Target, the Rieske (2Fe-2S) region of a protein from Rhodospirillum rubrum: MAAARSVQALCALADLGDPGARGLRVSDGDGLPLRLVVVRRGQGVFGYVNSCPHNHIPLDFRPDDFFDLDHRYIQCATHGALFLIDSGLCVEGPCKGDRLRPIALSVRDGIVFGEIP
Starting design, an antibody Fv with its VH and VL chains: VH: DVQLQESGPSLVKPSQTLSLTCSVTGDSITGDFWSWIRKFPGNRLEYMGYVYDERNTYYNPSLKSRISITRDTSKNQYYLDLNSVTTEDTATYYCANLKFDYWGQGTLVTVSA VL: DIVLTQSPATLSVTPGNSVSLSCRASQSVGNKLHWYQQKSHESPRLLIKYATERESGIPSRFRGRGRGTRFRLSINSVETEDFGMYFCQQSARFPLTFGGGTKLEIK

A model of the two together, with the target as the first chain:
Amino acid sequence: MAAARSVQALCALADLGDPGARGLRVSDGDGLPLRLVVVRRGQGVFGYVNSCPHNHIPLDFRPDDFFDLDHRYIQCATHGALFLIDSGLCVEGPCKGDRLRPIALSVRDGIVFGEIP
Amino acid sequence: DVQLQESGPSLVKPSQTLSLTCSVTGDSITGDFWSWIRKFPGNRLEYMGYVYDERNTYYNPSLKSRISITRDTSKNQYYLDLNSVTTEDTATYYCANLKFDYWGQGTLVTVSA
Amino acid sequence: DIVLTQSPATLSVTPGNSVSLSCRASQSVGNKLHWYQQKSHESPRLLIKYATERESGIPSRFRGRGRGTRFRLSINSVETEDFGMYFCQQSARFPLTFGGGTKLEIK
């Protein structure tokens, strides 16, 4: 089997808007810092590493500012790349065709958990 | 308690390069975006650009051929170089993080023969 | 570039009265519009982020509203410490841009 993943409590579901997004910093299985984003839209929650595939910088420069103007896409605030919320696929911008790296999420008792590599 | 402070010359001659330093204390500059902004006489503010790391910078297109923003993580400083200045570059120069909740005090730079 | 137009350029008010400052964007910025105060010889100070959210430590007499292209900053019962320059700033598109400012001065 692959190396064990850490399941960590990330945030309360109630602390996310709808649609809503929140940036988080956690430690990975090697103790190294990892930036995440959790996005809620309706009944769905989606998790990604907070790193643009284009140049590996954070998607947000103001905390928790992860959406385009219409809240239809995850948006890189510095370069304007647009990503589908439910898959992380880049549909516009310099990294079109690439994906945000997904983080598996689950919700239990109103808490969002993530499987951290 | 992050603090930013600009330093550099207050007078620069036309055609020379304006070089400023922003010293950051209270936190590391690594992992964040660091900006330069200037305020002209008459209170007009202009965003000049940012540095995140050696490969990730942004420069306002109005300045792109003349501006360079760099950093030195060992000194916890970042820098502005503005080439080929004219009297129209006379302004108060501020360093700030990209979300603009931490600002330096500002330093007036006059470009004059 | 997104142009932010502030009006009026100068607003004279007697302390205790209320005022409203306008910022208009040349294209939609959604809610990504922020307000700053700058007093003489000081750096800008963030007051309102995302059109309506007061920054920590900002008195409740400051209120922001608007979305898209039209934004207002209201100051209820102006205090003597409120006099100075007010700027709007957008973060929807680079380059980041500022409005030309409104000077709030004592009447």

The site is a set of target loops with strand residue R35 beside them. I57, P58, F61 and T78 form a greasy patch, R62 sits near the middle, and D65, F67 and L69 line one side. In the starting design, VH covers the patch with F33, Y50 and Y52, while VL adds F94 and L96. VL K32 pairs with the acid D65, and R62 is met by several VL side chains, including H34, Y36 and Q89. Residues are numbered sequentially along each chain. Everything here is computed, not measured: a model predicts the structures and scores the interface, and no assay has tested any outcome.

Can three contact residues be swapped together? The first mutant carries VH Y52V (CDR-H2), VH K99R (CDR-H3) and VL F94L (CDR-L3). In the baseline, Y52 packs on I57 and P58, K99 makes a backbone H-bond to R62 and packs on P63, and F94 packs on F61 and T78.

Result: the mutant scores far below the baseline, which stays as it was. No reliable pose is predicted, so there are no new contacts to read. Two aromatic rings leave the greasy patch at once, which probably hurts, but the three mutations can't be separated here.

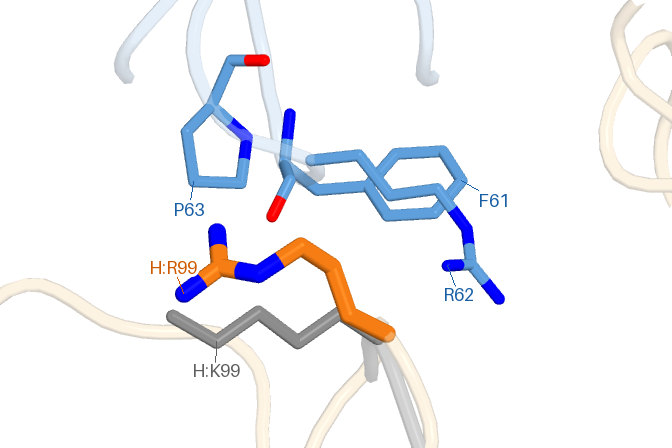
VH K99R laid onto the earlier design's pose, with target residues F61, R62 and P63; the old side chain is gray, the new one orange and the target blue. The close-ups each come from a single predicted structure, whose polar contacts are dashed; only those that persist from model to model count as bonds in the text.

What do two mutations at the quiet edge of VH do? This mutant combines R55E (CDR-H2) with F100Y (CDR-H3). R55 has no steady contact with the target, and F100 only grazes R62.

Result: far above the baseline, so both mutations are carried forward. Yet neither E55 nor Y100 gains a steady contact, and two contacts elsewhere disappear: the backbone H-bond from VH K99 to R62 and the packing of VL Y50 on R62. The contacts don't explain the gain, and nothing here tells the two mutations apart.

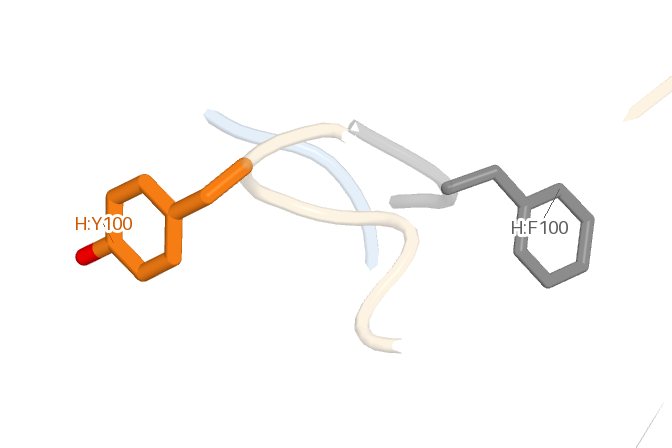
VH F100Y, with the old binder laid onto the new pose; no target residue is close enough to be drawn.

Does a negative charge matter at the tip of CDR-L1? The mutation is VL G30D. G30 makes only slight contact with L69.

Result: the score is about level with the baseline, which is kept. D30 touches L69 and H71, both lightly. With so little contact before or after, there is probably little to gain or lose.

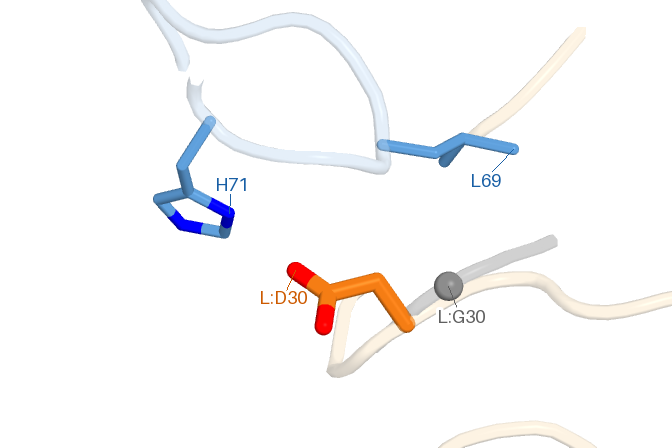
VL G30D beside target residues L69 and H71.

Can a flexible side chain replace a ring in CDR-L3? VL F94M tests this alone. F94 packs on both F61 and T78.

Result: the mutant scores below the baseline and is not adopted. M94 still packs on F61 but no longer on T78. Methionine is greasy but not aromatic, and it probably covers this patch less fully than the flat ring.

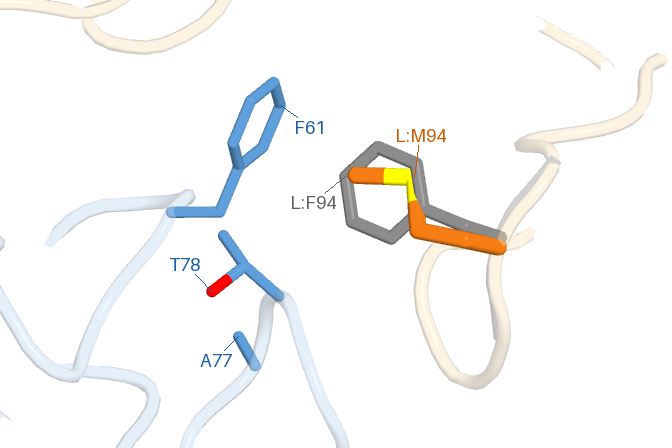
VL F94M beside target residues F61, A77 and T78.

What if the ring at VL 94 stays but gains a hydroxyl, while two other positions change? The mutations are VH S35P (CDR-H1), VL Y50I (CDR-L2) and VL F94Y. S35 just grazes F61, Y50 packs on D65 and its side chain H-bonds to the backbone of P63, and F94 packs on F61 and T78.

Result: far below the baseline, which remains in place. The model gives no pose it trusts. Isoleucine cannot make the side-chain H-bond that Y50 made, a likely cost, but the proline and the new tyrosine are equally open to blame.

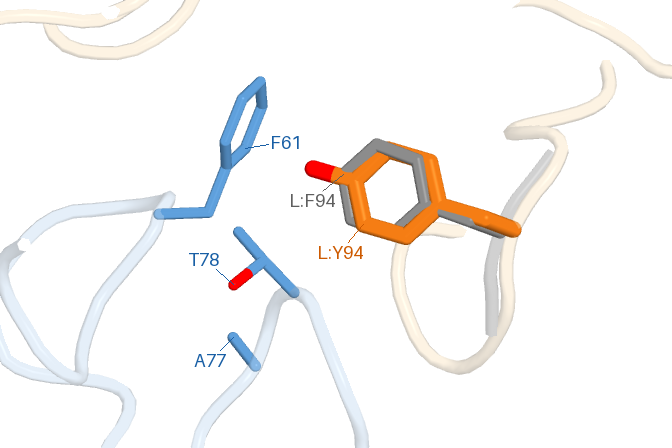
VL F94Y laid onto the earlier design's pose, with target residues F61, A77 and T78.

How much does the side chain at VL 94 matter if it shrinks to a small polar one? The mutation is F94S, again replacing the ring that packs on F61 and T78.

Result: it scores below the baseline, so F94 stays. S94 has no steady contact with the target, and VH Y50 also loses its packing on T78. Serine is probably too small and too polar to fill the space beside this greasy patch.

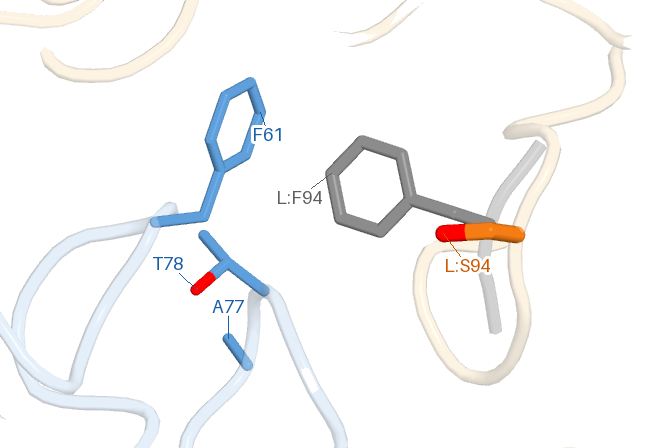
VL F94S beside target residues F61, A77 and T78.

What does VH Y50 contribute? Y50G removes its whole side chain. This CDR-H2 tyrosine packs on F61 and T78.

Result: the mutant falls far below the baseline and is dropped. No dependable pose comes back, so the new contacts are unknown. As this is the only mutation, the drop belongs to it, and the likely reason is the loss of a large aromatic side chain from the patch.

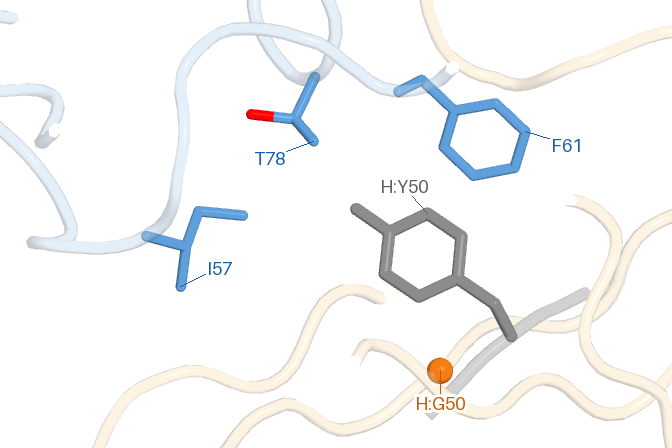
VH Y50G beside target residues I57, F61 and T78.

Can the charge at VL 32 be reversed while two neighbouring regions gain rings? The mutations are VH G31Y (CDR-H1), VL V29F and VL K32D (both CDR-L1). G31 makes a backbone H-bond to R35, and V29 grazes L69. K32 packs on D65 and L69, forms a salt bridge with D65, and H-bonds to Q75 and to the backbone of F67.

Result: far below the baseline, with no pose worth reading. The baseline holds. D32 would put a negative charge where a lysine had paired with D65, so repulsion is a plausible cause, though the two added rings may share it.

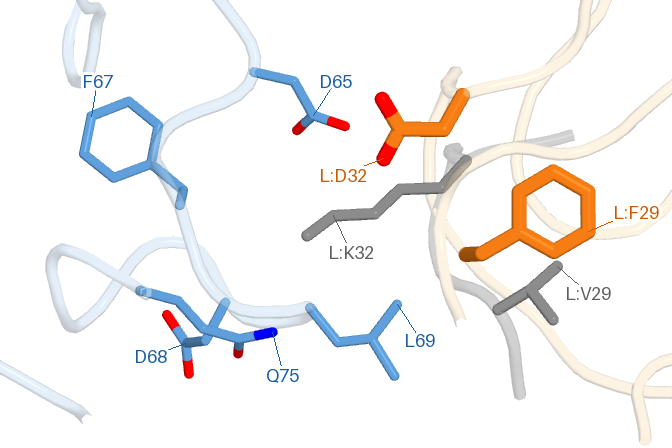
VL K32D and V29F beside target residues D65, F67, D68, L69 and Q75.

Does VH Y52 need its hydroxyl? Y52F removes it, alongside VL S28N and G30A in CDR-L1. Y52 packs on I57 and P58 and H-bonds to R35, while S28 and G30 both graze L69.

Result: there is little to choose between this mutant and the baseline, which is kept. F52 still packs on I57 and P58 without the H-bond to R35. N28 touches L69 lightly, and A30 now packs on it. The ring probably matters more than the hydroxyl, unless the VL mutations hide a small cost.

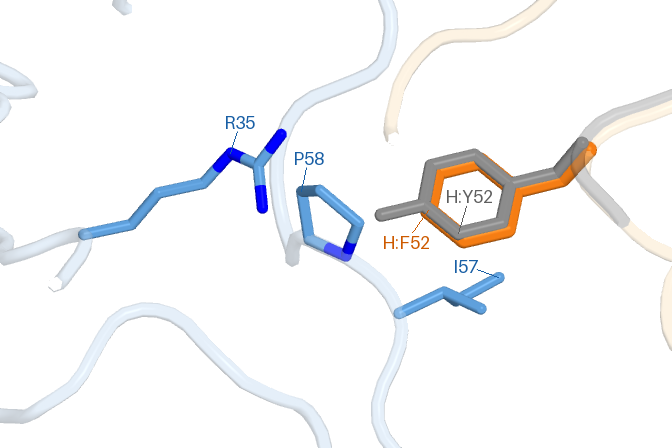
VH Y52F beside target residues R35, I57 and P58.

And if the ring at VH 52 gives way to an acid? Y52E is paired with VL Y50N (CDR-L2). Y52 has the contacts just described, while VL Y50 packs on D65 and H-bonds to the backbone of P63.

Result: the mutant scores far below the baseline, which doesn't change. Again, no trustworthy pose is predicted. A charged glutamate suits greasy I57 and P58 poorly, which may explain part of the drop, but Y50N could also contribute.

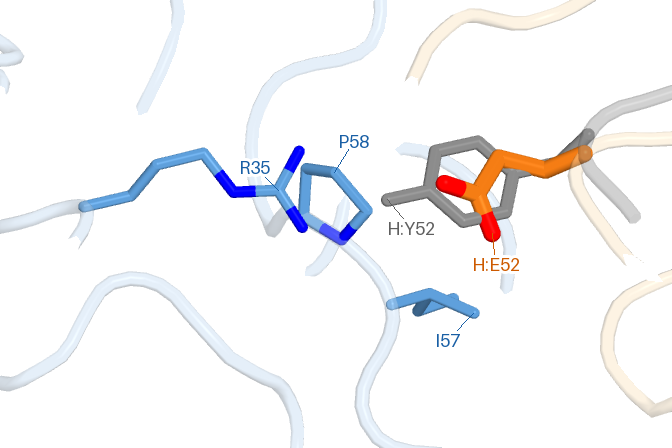
VH Y52E beside target residues R35, I57 and P58.

Is a branched greasy side chain enough at VL 94? F94L is tested by itself, against a ring that packs on F61 and T78.

Result: below the baseline, so phenylalanine stays. L94 packs on T78 but not on F61, the reverse of what methionine kept. Leucine is greasy but has no flat ring, and it probably can't cover both residues.

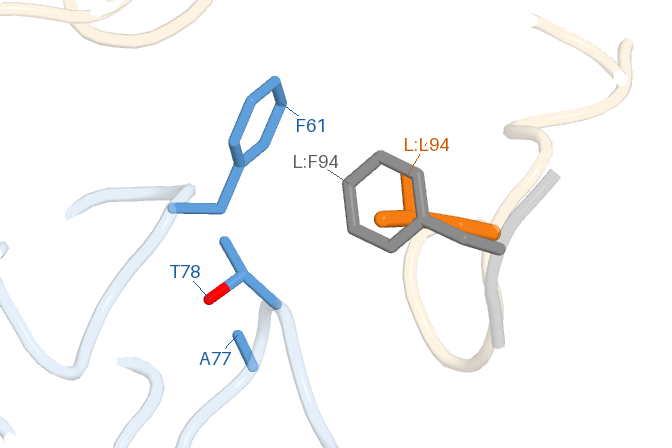
VL F94L beside target residues F61, A77 and T78.

What happens when an acid is lengthened in CDR-H3 and two lysines enter VL? The mutations are VH D101E, VL N31K (CDR-L1) and VL Y50K (CDR-L2). D101 and N31 have no steady target contact, while Y50 packs on D65 and H-bonds to the backbone of P63.

Result: this mutant scores above the baseline and replaces it. E101 forms a salt bridge with R62, K50 keeps the H-bond to the backbone of P63 but not the packing on D65, and K31 has no steady contact. The new pairing of opposite charges at R62 is a likely contributor, but the three mutations are not tested apart.

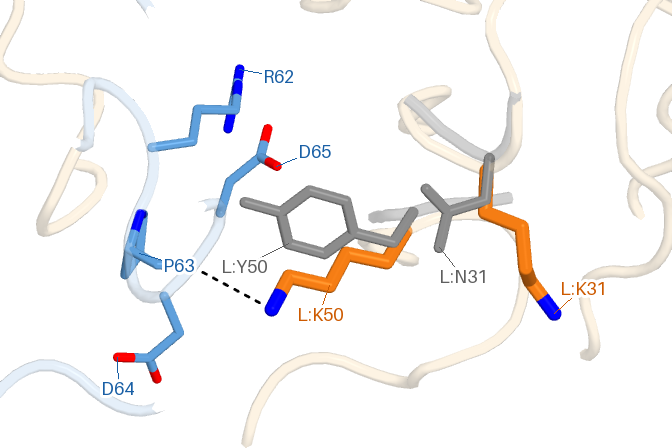
VL Y50K and N31K beside target residues R62, P63, D64 and D65.

Would an acid at VL 91 make use of R62? S91D in CDR-L3 is the only mutation. S91 already packs on R62.

Result: the score drops below the baseline, and S91 is retained. D91 packs on R62 and forms a salt bridge with it, but also lies close to D65, which carries the same charge. That repulsion probably offsets the attraction.

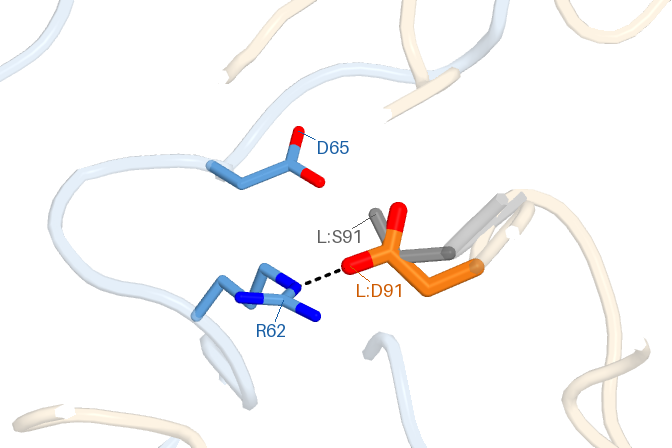
VL S91D beside target residues R62 and D65.

Can a greasy side chain without a ring stand in for VH Y50? Y50I is combined with VL S28T (CDR-L1). Y50 packs on F61 and T78, and S28 grazes L69.

Result: far below the baseline, which is unchanged. I50 makes no steady contact, and T28 still only grazes L69. VH L98 loses its packing on F61, and VL F94 loses T78. VH Y58 gains an H-bond to N55 and packing on T78 and H79, without rescuing the score. Isoleucine probably can't replace the broad ring, since T28 changes so little.

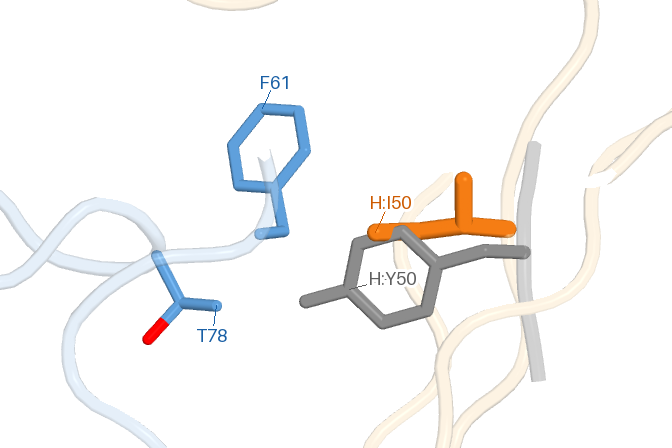
VH Y50I beside target residues F61 and T78.

What if the lysine at VH 99 becomes a tyrosine? K99Y is made alone in CDR-H3. K99 packs on P63 but lies close to R35, another positive charge.

Result: above the baseline, and carried forward. Y99 packs on both R62 and P63. Elsewhere, VH D32 now forms salt bridges with R25 and R35, and VH Y100 H-bonds to R25, while VL S91 no longer packs on R62. Removing a positive charge from an arginine-rich area is a likely reason.

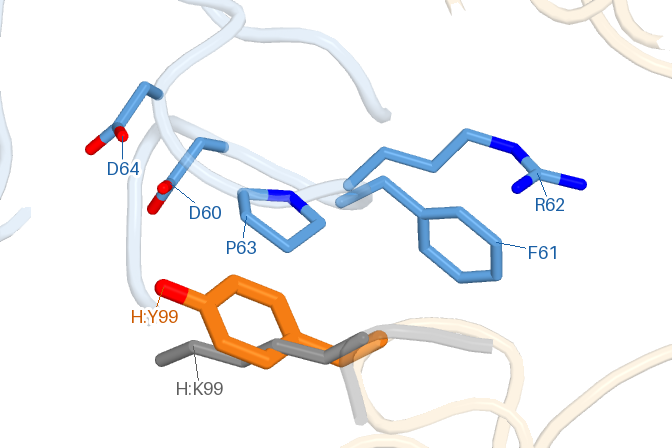
VH K99Y beside target residues D60, F61, R62, P63 and D64.

Can three interface residues change while keeping much of their chemistry? The mutations are VH N56M (CDR-H2), VH Y99D (CDR-H3) and VL K32R (CDR-L1). N56 H-bonds to N55 and packs on N55 and I57. Y99 packs on R62 and P63. K32 packs on D65 and L69, pairs with D65, and H-bonds to the backbone of F67.

Result: far below the baseline, so none is adopted. M56 keeps the packing but not the H-bond, and D99 trades its packing for a salt bridge with R25. R32 repeats the listed contacts of K32. VH L98 and VL S91 both gain packing on R62, and L98 adds a backbone H-bond to it. The losses at 56 and 99 are the likelier causes, but the mutations came together.

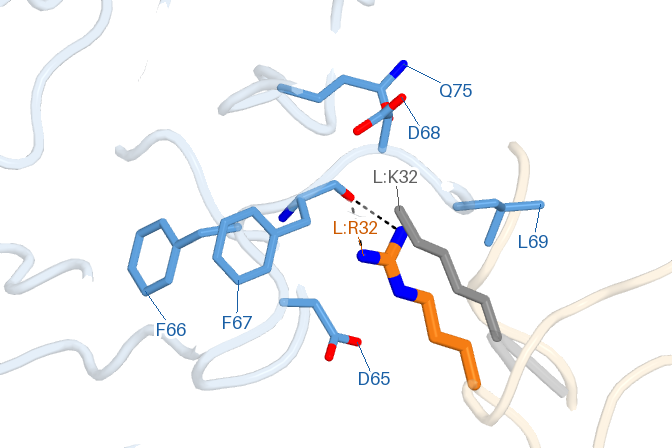
VL K32R beside target residues D65, F66, F67, D68, L69 and Q75.

Is there room for a large ring at VL 91? S91Y is the only mutation, in CDR-L3. S91 grazes R62 and D65.

Result: the mutant and the baseline score about the same, so S91 stays. Y91 packs on R62 and D65, and VH L98 gains packing on R62 and a backbone H-bond to it. In return, VL K50 loses its H-bond to the backbone of P63. The gains and the loss may roughly cancel.

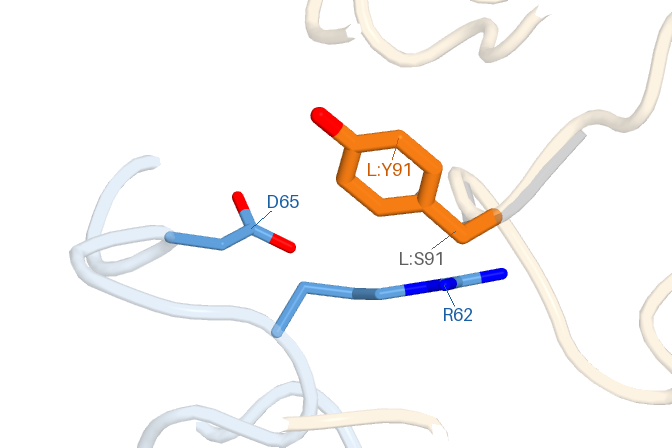
VL S91Y beside target residues R62 and D65.

The overall best is therefore the baseline set by K99Y. It carries VH R55E, K99Y, F100Y and D101E with VL N31K and Y50K, and it is predicted to score far above the starting design.

Final design: VH: DVQLQESGPSLVKPSQTLSLTCSVTGDSITGDFWSWIRKFPGNRLEYMGYVYDEENTYYNPSLKSRISITRDTSKNQYYLDLNSVTTEDTATYYCANLYYEYWGQGTLVTVSA VL: DIVLTQSPATLSVTPGNSVSLSCRASQSVGKKLHWYQQKSHESPRLLIKKATERESGIPSRFRGRGRGTRFRLSINSVETEDFGMYFCQQSARFPLTFGGGTKLEIK

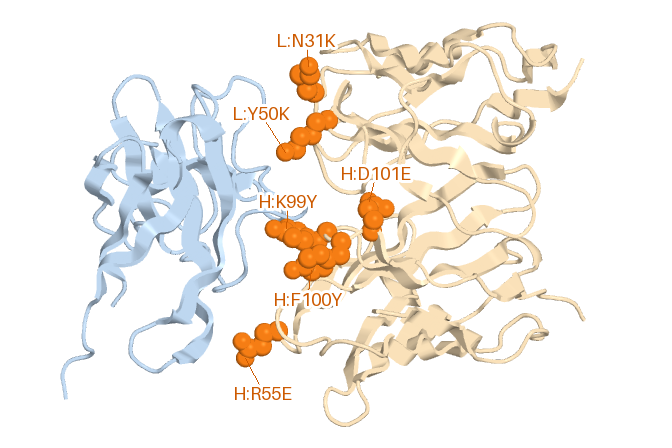
The whole final complex, with the target in pale blue, the binder in pale orange, and the side chains that differ from the start as orange spheres.

What does this target want from a binder? The predictions favor broad aromatic rings over I57, P58, F61 and T78. VH 50 should stay tyrosine: glycine alone fares far worse, and so does isoleucine in a pair. VL 94 favors phenylalanine, since methionine, leucine and serine each lower the score alone; tyrosine appears only in a failed combination. VH 52 seems to need a ring more than a hydroxyl, though every test there came with other mutations.

Charge must match its surroundings. Around R25, R35 and R62, the predictions favor acids at VH 32 and 101 and tyrosine rather than lysine at VH 99. An acid is not welcome everywhere, though: aspartate at VH 99 pairs with R25 in a mutant that scores far lower, and aspartate at VL 91 pairs with R62 but crowds D65. Near D65, lysine at VL 32 is the safe choice. Arginine keeps its contacts but is untested alone.

VL 50 does well with a side chain that can H-bond to the backbone of P63, as tyrosine and lysine do. VH 56 probably benefits from asparagine's H-bond to N55. VL 30 tolerates change. The large gain with VH R55E and F100Y remains unexplained by contacts, a reminder to test mutations singly before drawing a rule from them.